# A nanobody against the strands of Immunity protein 74

The surface that this nanobody (VHH) covers on Immunity protein 74, from Actinoplanes, is built from neighboring β-strands and their adjoining loops. It presents aromatic and aliphatic side chains, with charged groups nearby, and a strand near the end of the chain offers its backbone for hydrogen bonding. All structures and effects described here are predictions from a structural model, plausible but not verified by experiment.

The target sequence, which may be one domain of the protein, is: MAVHEIQSQSARTDTGVILRSVDRENMRAEYQGRRILLGVERGVGTDVVYLPKTPAWEDGEPISAEDLAVVKDGVVEILRHWGSATEFYTLSV

The starting nanobody is: QVKLEESGGGLVQAGGSLRLSCAASERRARFAAMAWFRQAPGAEREFVAVISWLGGRTYYADSVKGRFTISRDNAKVTVYLQMNNLKREDTAVYFCAVAVENIITSEEEDFDYWGQGTQVTVSS

Here is the predicted structure of the unmutated complex.
């Protein structure tokens, strides 16, 4: 899977996933015109990416299992391109 | 499979401090989070604090923010709860809990292993 830098701290995959850094603790993923804000914890060699128990797009629509899988794969590949492994955690606090 | 042993409970005057510890017996298990819950007599068990194991990120119940601090020692597989400015309403049995799946949560049902509890009694 190829990853293409768009600008500083943003990239996209050939599958159409875009990932952008928002600030030190947040990134935003985009797929097919819909966006989701992701909490992130940057580590040495591994980043932890947080998802709620029931992920939804920012417009409130549920994310299908198929779309979520594509988004997660794209996040993994983009973070790998930036030098980090990825672990997904559920955040329910 | 995982055994949790709480310690450090006891009787303390209001305004005082106490430090709880919870040691896990499983030396090679990776936990996503360790947490403290408490149960006062006649009440449901309630969330107190949680710490993510990998990143050390912490979350607190509103009733304890600013007074309680959760911390961990990864090498000893131990979580701590430093309780300052204790109030009579903090009187409860305090339970340690562990979530093994990749979840950081305040929901009781998401925790896989629980300790036996340690009593904290705050007197006036």
């Amino acid at each position: 899977m190829a990853v293409h830098e768009i600008q500083s701290q943003s990239a996209r995959t050939d599958t159409g996933v875009i990932l952008r850094s928002v600030d030190r603790e947040n990134m935003r993923a985009e797929y097919q015109g819909r966006r989701i804000l992701l909490g992130v914890e940057r580590g040495v060699g591994t980043d932890v990416v947080y998802l709620p128990k029931t992920p939804a797009w920012e417009d409130g629509e549920p994310i299908s299992a198929e779309d979520l899988a594509v988004v997660k794969d794209g996040v993994v590949e983009i973070l790998r391109h930036w030098g980090s492994a990825t672990e997904f955690y559920t955040l329910s606090v | 499979q995982v055994k949790l042993e709480e310690s450090g409970g006891g009787l303390v005057q209001a305004g005082g401090s106490l430090r709880l510890s919870c040691a896990a017996s499983e030396r090679r298990a990776r936990f996503a989070a360790m947490a403290w819950f408490r149960q006062a007599p006649g009440a449901e068990r309630e969330f107190v604090a949680v710490i993510s194991w990998l990143g050390g990120r912490t979350y607190y119940a509103d009733s304890v923010k600013g007074r309680f601090t959760i911390s961990r020692d990864n090498a000893k597989v131990t979580v701590y709860l430093q309780m300052n400015n204790l109030k009579r309403e903090d009187t409860a049995v305090y339970f340690c809990a562990v979530a093994v799946e990749n979840i950081i949560t305040s929901e009781e049902e998401d925790f896989d292993y629980w300790g036996q509890g340690t009593q904290v009694t705050v007197s006036s």

At the start, the binder's CDR3 loop runs alongside the target's last strand, pairing backbone to backbone with target T90 and S92. In CDR2, binder R57 hydrogen-bonds to the backbone of target V40, and binder Y59 rests on target L91 and V93. In CDR1, A32 lies against target Y89. Every mutation below is in the binder, and each candidate is made from, and compared with, the best design so far.

## The CDR2 loop and neighboring CDR3

The first candidate carries S52G, at a CDR2 serine that only grazes target E41 and Y50. Predicted affinity increases, and S52G is carried forward. The glycine makes no lasting contact of its own, but binder L54 now settles against target V48. The benefit is probably indirect: removing the side chain may give the loop room or freedom to seat its other residues.

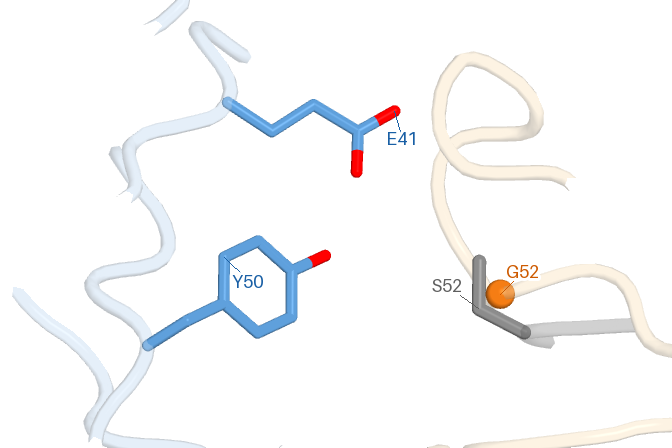
S52G is shown with the old side chain in gray, the new residue in orange, and target E41 and Y50 in blue. Each close-up shows one of several predicted models, with close polar atoms joined by dashes; the text counts only contacts that most of the models share.

In CDR3, I104M replaces an isoleucine that nestles among target Y50, Y89 and L91 while its backbone pairs with target T90 and S92. The mutation is predicted to be severely damaging and is dropped. Methionine keeps these contacts except the one with Y89. Binder N102 loses its hydrogen bond to the backbone of target F88, and new CDR2 contacts with target G39 and E41 do not compensate. A flexible, unbranched side chain may brace this segment less well than a branched one.

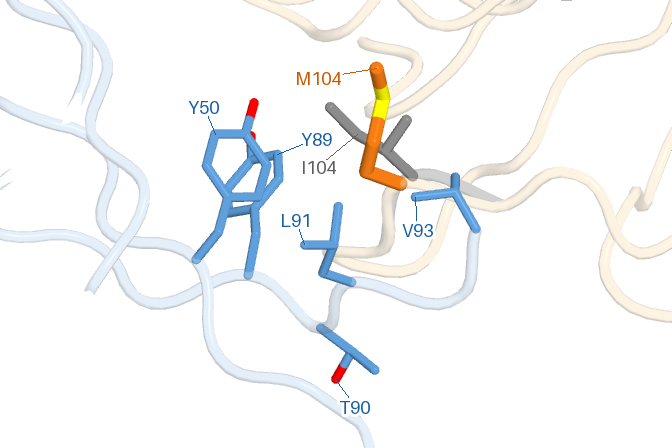
I104M is shown among target Y50, Y89, T90, L91 and V93.

G56K adds a long, positive side chain to a CDR2 glycine whose backbone hydrogen-bonds to target E41. Predicted affinity decreases, so the glycine stays. Lysine keeps that bond, leans on E41 and hydrogen-bonds to the backbone of target R42, while binder R57 also gains contacts with E41. These additions do not explain the decrease, and they show that a busier interface need not be a better one.

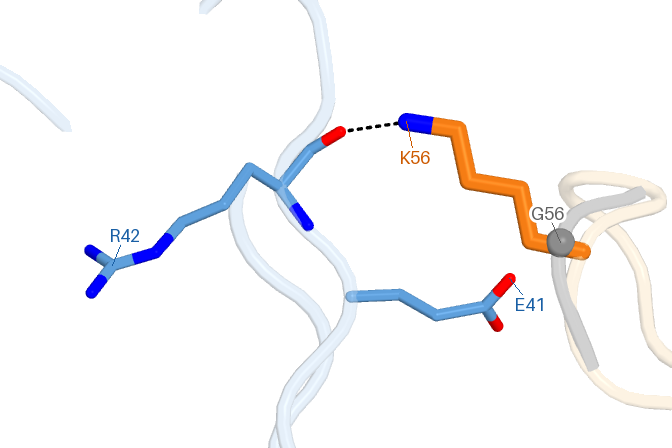
G56K is shown beside target E41 and R42.

The next candidate rewrites much of CDR2 with G55Y, G56D, R57F and Y59R. In the best design so far, G55 brushes target E41 and G56 bonds to it through the backbone. Binder R57 hydrogen-bonds to the backbone of target E25 and lies against target Y50, and Y59 covers target L91 and V93. Predicted affinity decreases sharply, and the set is discarded. The binder can no longer be placed reliably on the target. Replacing two glycines may strain the loop, and arginine may suit the nonpolar patch poorly, but no single mutation can be blamed.

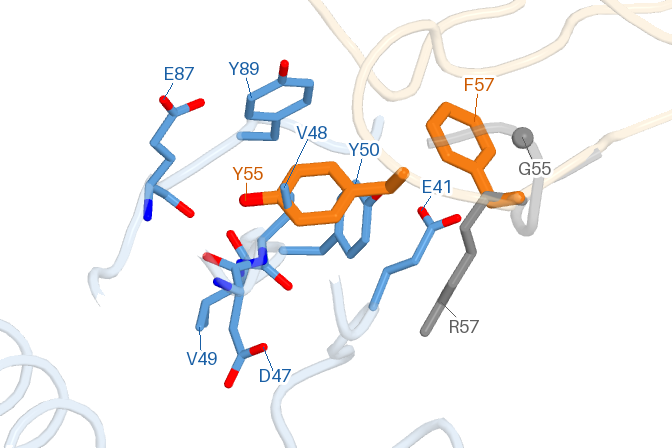
R57F and G55Y are overlaid on the earlier design's pose, near target E41, V48, Y50 and Y89.

## The CDR3 strand and its flanks

I103L exchanges a CDR3 isoleucine, which rests against target T90, for its isomer. This modest chemical change is predicted to be highly damaging, and I103 is retained. Leucine still touches T90, but binder L54 trades target E41 and G43 for Y89, and the salt bridge between binder D110 and target K53 disappears. Isoleucine branches at its β-carbon, a shape that favors an extended backbone, so it may help set how the whole binder sits.

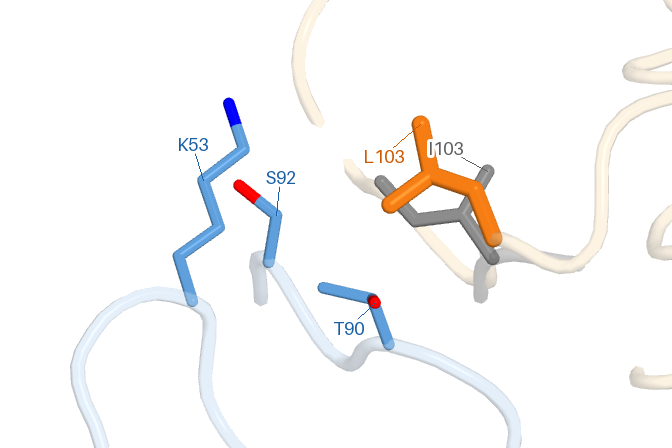
I103L is shown with target K53, T90 and S92.

Farther along CDR3, S106T adds a methyl group to a serine that pairs with the backbone of target S92 and touches target V93. The result is a decrease in predicted affinity, and the candidate is set aside. Threonine makes the same contacts, which leaves the cause unclear.

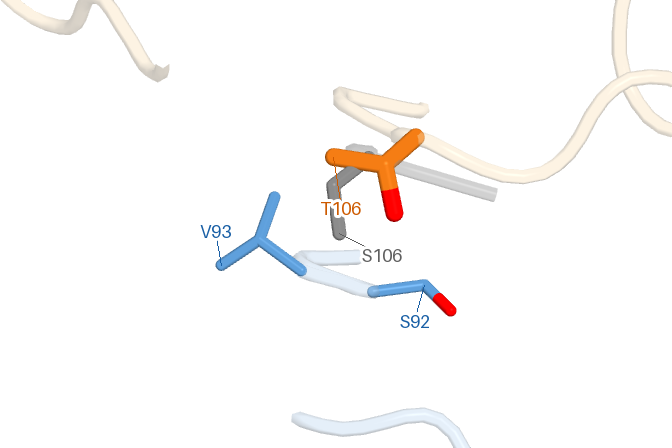
S106T is shown next to target S92 and V93.

Another candidate combines L54R, G55K, Y59I and S106I. Binder L54 lies across target E41, G43 and V48, G55 skims E41, and Y59 rests on target L91 and V93. Binder S106 pairs with target S92 and touches V93. Together the mutations are predicted to be very damaging, and none is kept. No dependable bound arrangement emerges. Losing the leucine and tyrosine packing may outweigh any attraction between the new positive charges and target E41, although the effects cannot be separated.

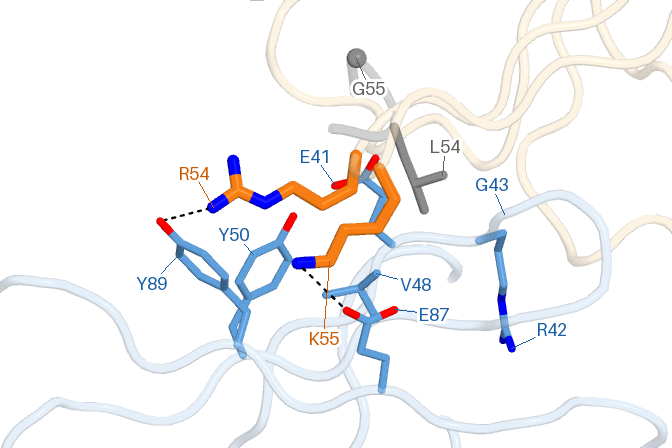
L54R and G55K are shown with target E41, G43, V48 and their neighbors.

N102P alters the start of the paired CDR3 segment. The asparagine hydrogen-bonds to the backbone of target F88, lies against target Y89 and pairs backbone to backbone with target T90. Predicted affinity decreases greatly, so the best design so far is unchanged. The model finds no convincing placement for this candidate. Proline removes a hydrogen-bonding side chain and restricts the backbone, which the loop, with its present neighbors, may be unable to accommodate.

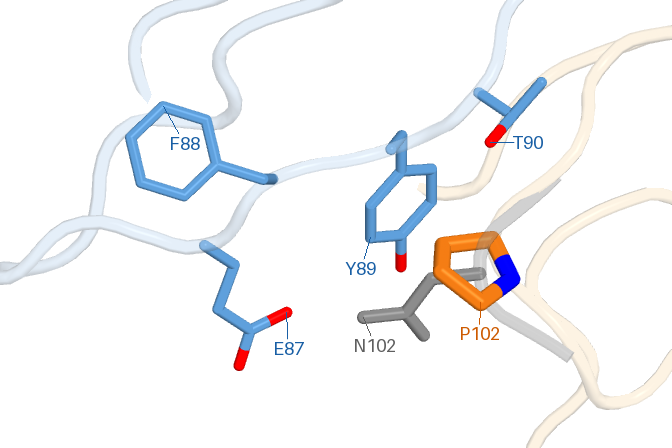
N102P is overlaid on the earlier design's pose, beside target E87, F88, Y89 and T90.

R30F, G56R, Y59W and N102H together span all three binding loops. Binder R30 forms a salt bridge with target E87, G56 bonds to target E41, Y59 covers target L91 and V93, and N102 engages target F88, Y89 and T90. The combination is predicted to be strongly damaging and is not adopted. Phenylalanine loses the salt bridge, and histidine loses the bond to F88. Tryptophan keeps the tyrosine's partners, while R56 adds contacts with target E41 and R42. The rest of CDR2 shifts, gaining contacts with target V40, E41 and V48 but giving up others with G43 and Y50. The lost polar interactions may contribute, though neither is tested alone.

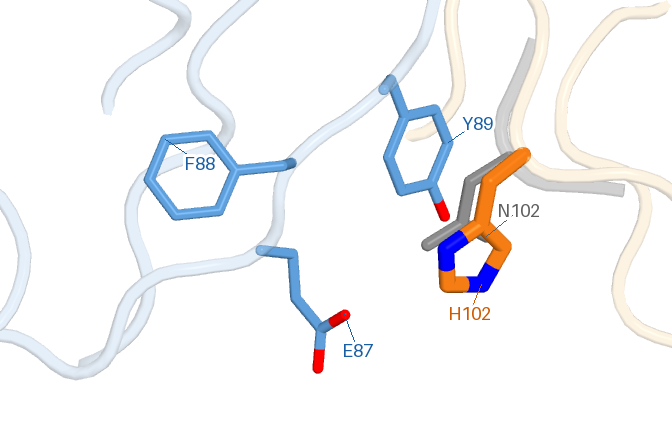
N102H is shown against target E87, F88 and Y89.

## The patch around target V48, Y50 and Y89

The next candidate brings together W53R, N102P, I104L and S106T. Binder W53 rests on target Y89, and N102 engages target F88, Y89 and T90. Binder I104 sits among target Y50, Y89 and L91 while pairing with T90 and S92, and S106 meets target S92 and V93. The set is predicted to be advantageous, and all four mutations join S52G in the best design so far.

Binder R53 now stretches across target V48 and Y89, and the backbones of binder R53, L54, G55 and R57 gain hydrogen bonds to target E41. P102, L104 and T106 preserve the strand pairing. Several contacts are lost: binder position 102 with target F88, position 104 with target Y89, L54 with target G43, and the D110 salt bridge with target K53. A closer wrap of CDR2 around E41 plausibly outweighs these losses, but no one mutation can take the credit. N102P and S106T are each predicted to be damaging alone, so their effects appear to depend on the residues around them.

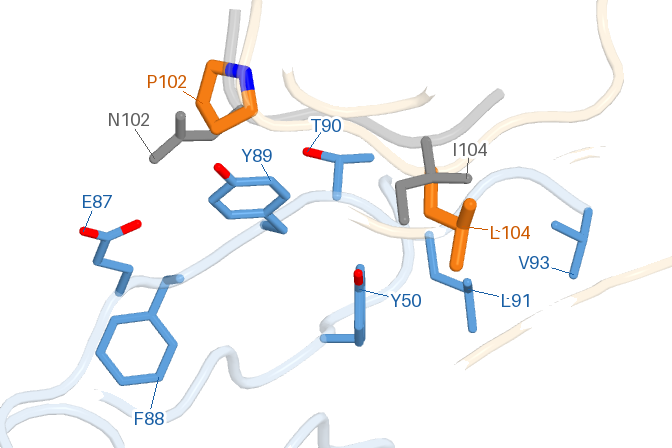
I104L and N102P are shown with target Y50, F88, Y89, T90 and L91.

G52S, L54V, G55Y and L104F are then applied to this design. Binder G52 only grazes target E41 and Y50. L54 and G55 bond to E41 through their backbones, with L54 also lying on E41 and target V48, and L104 fits against target Y50 and L91. Predicted affinity decreases, and the mutations are left behind. Tyrosine reaches target E41, G43, T46 and V48, and valine touches V48 and Y89, but binder positions 53 to 55 lose their backbone bonds to E41. Binder R53 also leaves V48 and Y89. Phenylalanine keeps the strand pairing but trades Y50 for target V93, and binder D110 regains its salt bridge. The loosened hold on E41 and the displaced arginine are likely contributors.

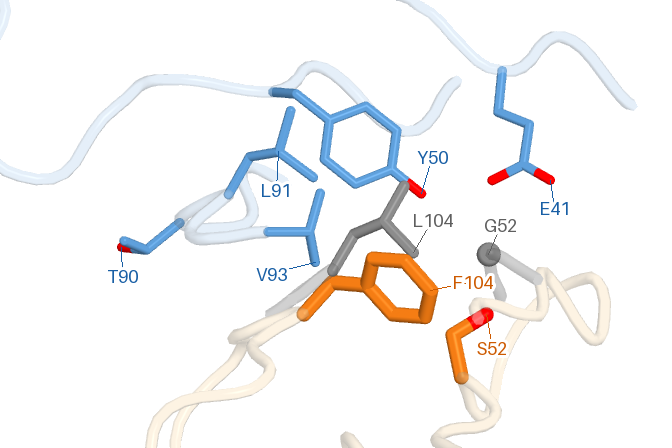
L104F and G52S are shown with target E41, Y50, T90, L91 and V93.

A further candidate carries A32P, R53L, T105R and D110S. Binder A32 touches target Y89, and R53 spans target V48 and Y89 while its backbone bonds to E41. Binder T105 rests on target S92 and bonds to its backbone, whereas D110 has only glancing contact with target K53 and S92. A large decrease in predicted affinity follows, and the candidate is rejected. Its position on the target is too uncertain for contacts to be assigned. Proline could distort CDR1, or the changes at 53 and 105 could remove useful interactions.

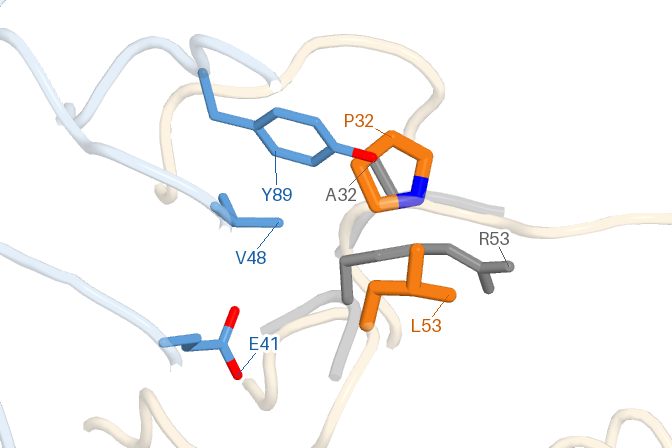
R53L and A32P are overlaid on the earlier design's pose, near target E41, V48 and Y89.

R53L, L54F, P102A and L104I all introduce nonpolar side chains. Between them, binder R53 and L54 hold target E41, V48 and Y89, while P102 and L104 pair with the target strand and cover target Y89, Y50 and L91. This group is predicted to be severely damaging and goes no further. Again the model cannot settle on a bound arrangement. R53L is shared with the previous candidate, which casts suspicion on it without isolating it. Nonpolar character alone seems insufficient for this patch.

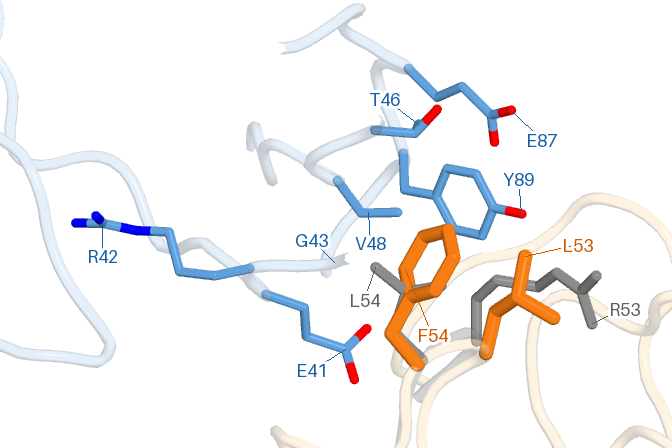
L54F and R53L are overlaid on the earlier design's pose, near target E41, G43, V48 and Y89.

## The polar rim

G56E places an acidic side chain on the CDR2 glycine whose backbone bonds to target E41. It is predicted to be tolerated, but offers no clear gain and is not carried forward. Glutamate keeps the bond and also lies against E41. Because the bond comes from the backbone, it can survive a change of side chain, and the like charges can presumably stay apart.

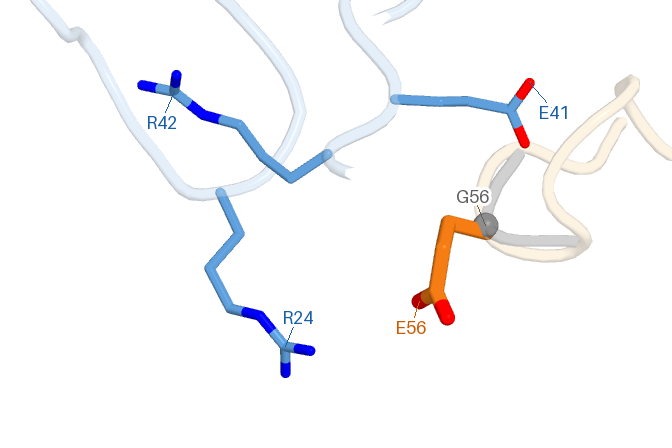
G56E is shown near target R24, E41 and R42.

R30K, R57F, T105V and E107Q change polar residues around the site. Binder R30 forms the salt bridge with target E87. R57 bonds to the backbone of target E25, lies along target G39, E41 and Y50, and bonds to E41 through its own backbone. T105 bonds to the backbone of target S92, which E107 scarcely reaches. Predicted affinity decreases steeply, and the original residues stay. Neither lysine nor glutamine holds a stable contact. Phenylalanine spreads over more target residues but cannot make the bond to E25. Valine, lacking threonine's hydroxyl, loses the bond to S92, and binder T106 loses its pairing there too. The combined loss of polar anchors probably costs more than the extra packing returns.

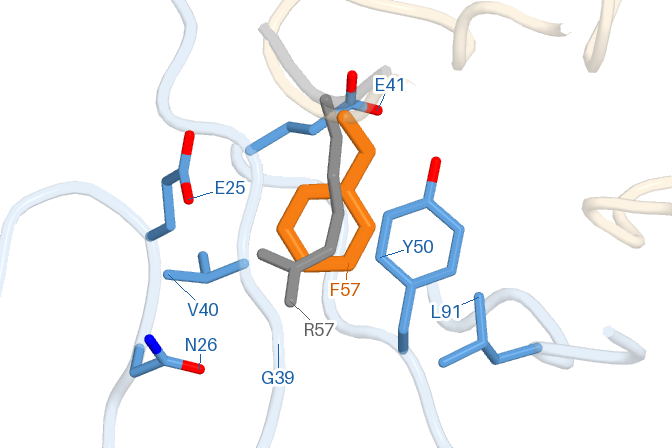
R57F is shown among target E25, G39, E41, Y50 and L91.

D110A trims the CDR3 aspartate that lightly brushes target K53 and S92. Predicted affinity is about the same, and D110 remains. Alanine makes no persistent contact, and binder T106 again loses its backbone bond to S92. This suggests that the aspartate is dispensable here, and that losing the T106 bond is not enough to explain the previous result.

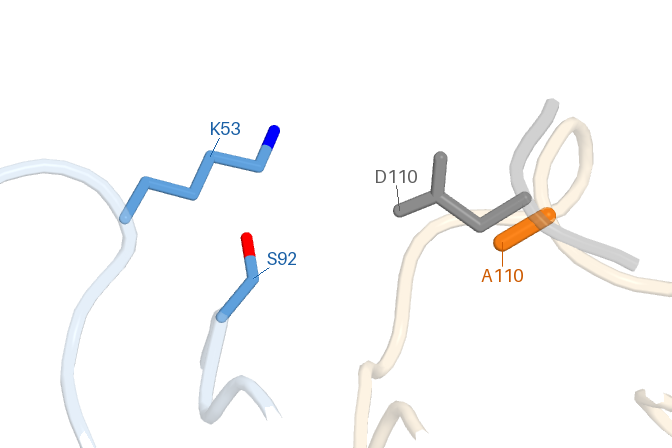
D110A is shown beside target K53 and S92.

Another candidate combines A32H, G52S, G56K and V100T. Binder A32 touches target Y89, G52 skims target E41 and Y50, G56 bonds to E41, and V100 has no regular partner on the target. The set is predicted to be tolerated, with no clear advantage, and is not adopted. Histidine hydrogen-bonds to Y89, serine to E41, and lysine to the backbone of target R42. Binder R53 gains a salt bridge with target E87 and a hydrogen bond to Y89, and D110 regains its bridge with target K53. However, R53 leaves target V48, and both R53 and L54 lose their backbone bonds to E41. The gains and losses appear to cancel.

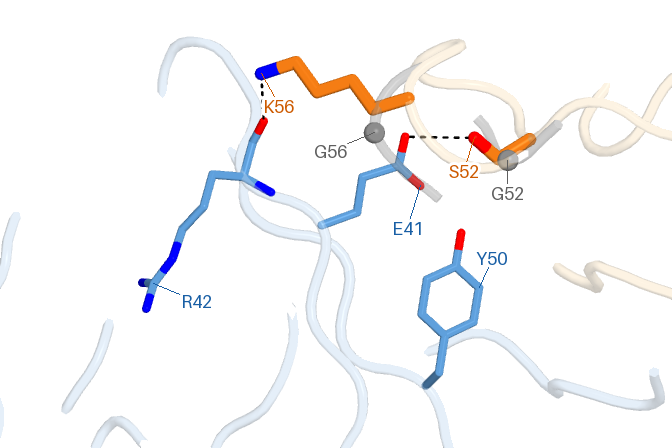
G56K and G52S are shown with target E41, R42 and Y50.

## The interface as a whole

The best design overall carries S52G, W53R, N102P, I104L and S106T. Its predicted affinity is far higher than that of the starting nanobody, and its interface is modelled with confidence.

Its sequence is: QVKLEESGGGLVQAGGSLRLSCAASERRARFAAMAWFRQAPGAEREFVAVIGRLGGRTYYADSVKGRFTISRDNAKVTVYLQMNNLKREDTAVYFCAVAVEPILTTEEEDFDYWGQGTQVTVSS

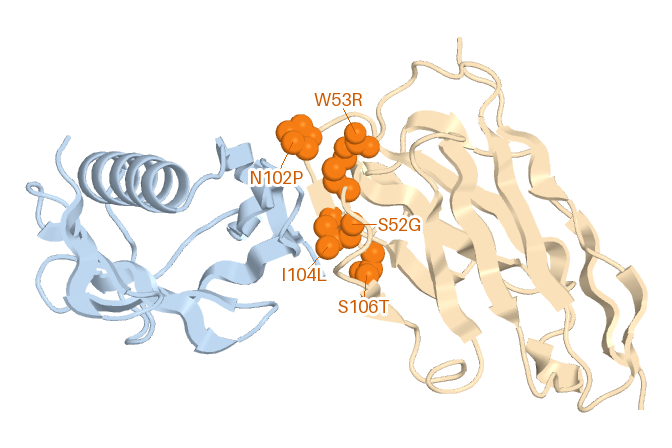
The final complex is shown with the target in pale blue, the binder in pale orange, and the side chains that differ from the start as orange spheres.

The predictions favor a binder that holds this target in two ways. First, CDR3 positions 102 to 106 pair with the backbone of target T90 and S92. This segment does best with isoleucine at 103 and a branched aliphatic residue at 104, set against target Y50 and L91. A hydroxyl at 105 probably helps. Proline at 102 and threonine at 106 are favored only as part of the set that includes R53 and L104.

Second, the backbone of CDR2 positions 53 to 57 wraps around target E41. The favored loop has glycines at 52, 55 and 56, arginine at 53 across target V48 and Y89, and leucine at 54 against V48. Around it, binder R57 reaches target E25, Y59 covers target L91 and V93, and R30 pairs with target E87, although these three are varied only in groups. Binder positions 56 and 110 allow some latitude, accepting glutamate and alanine respectively.

The predictions argue against leucine at 103, methionine at 104, lysine at 56 as a lone change, and combinations that crowd CDR2 or strip away its arginines and the polar anchors nearby. Throughout, they appear to reward loops that keep their backbones well seated on the target more than side chains that simply add contacts.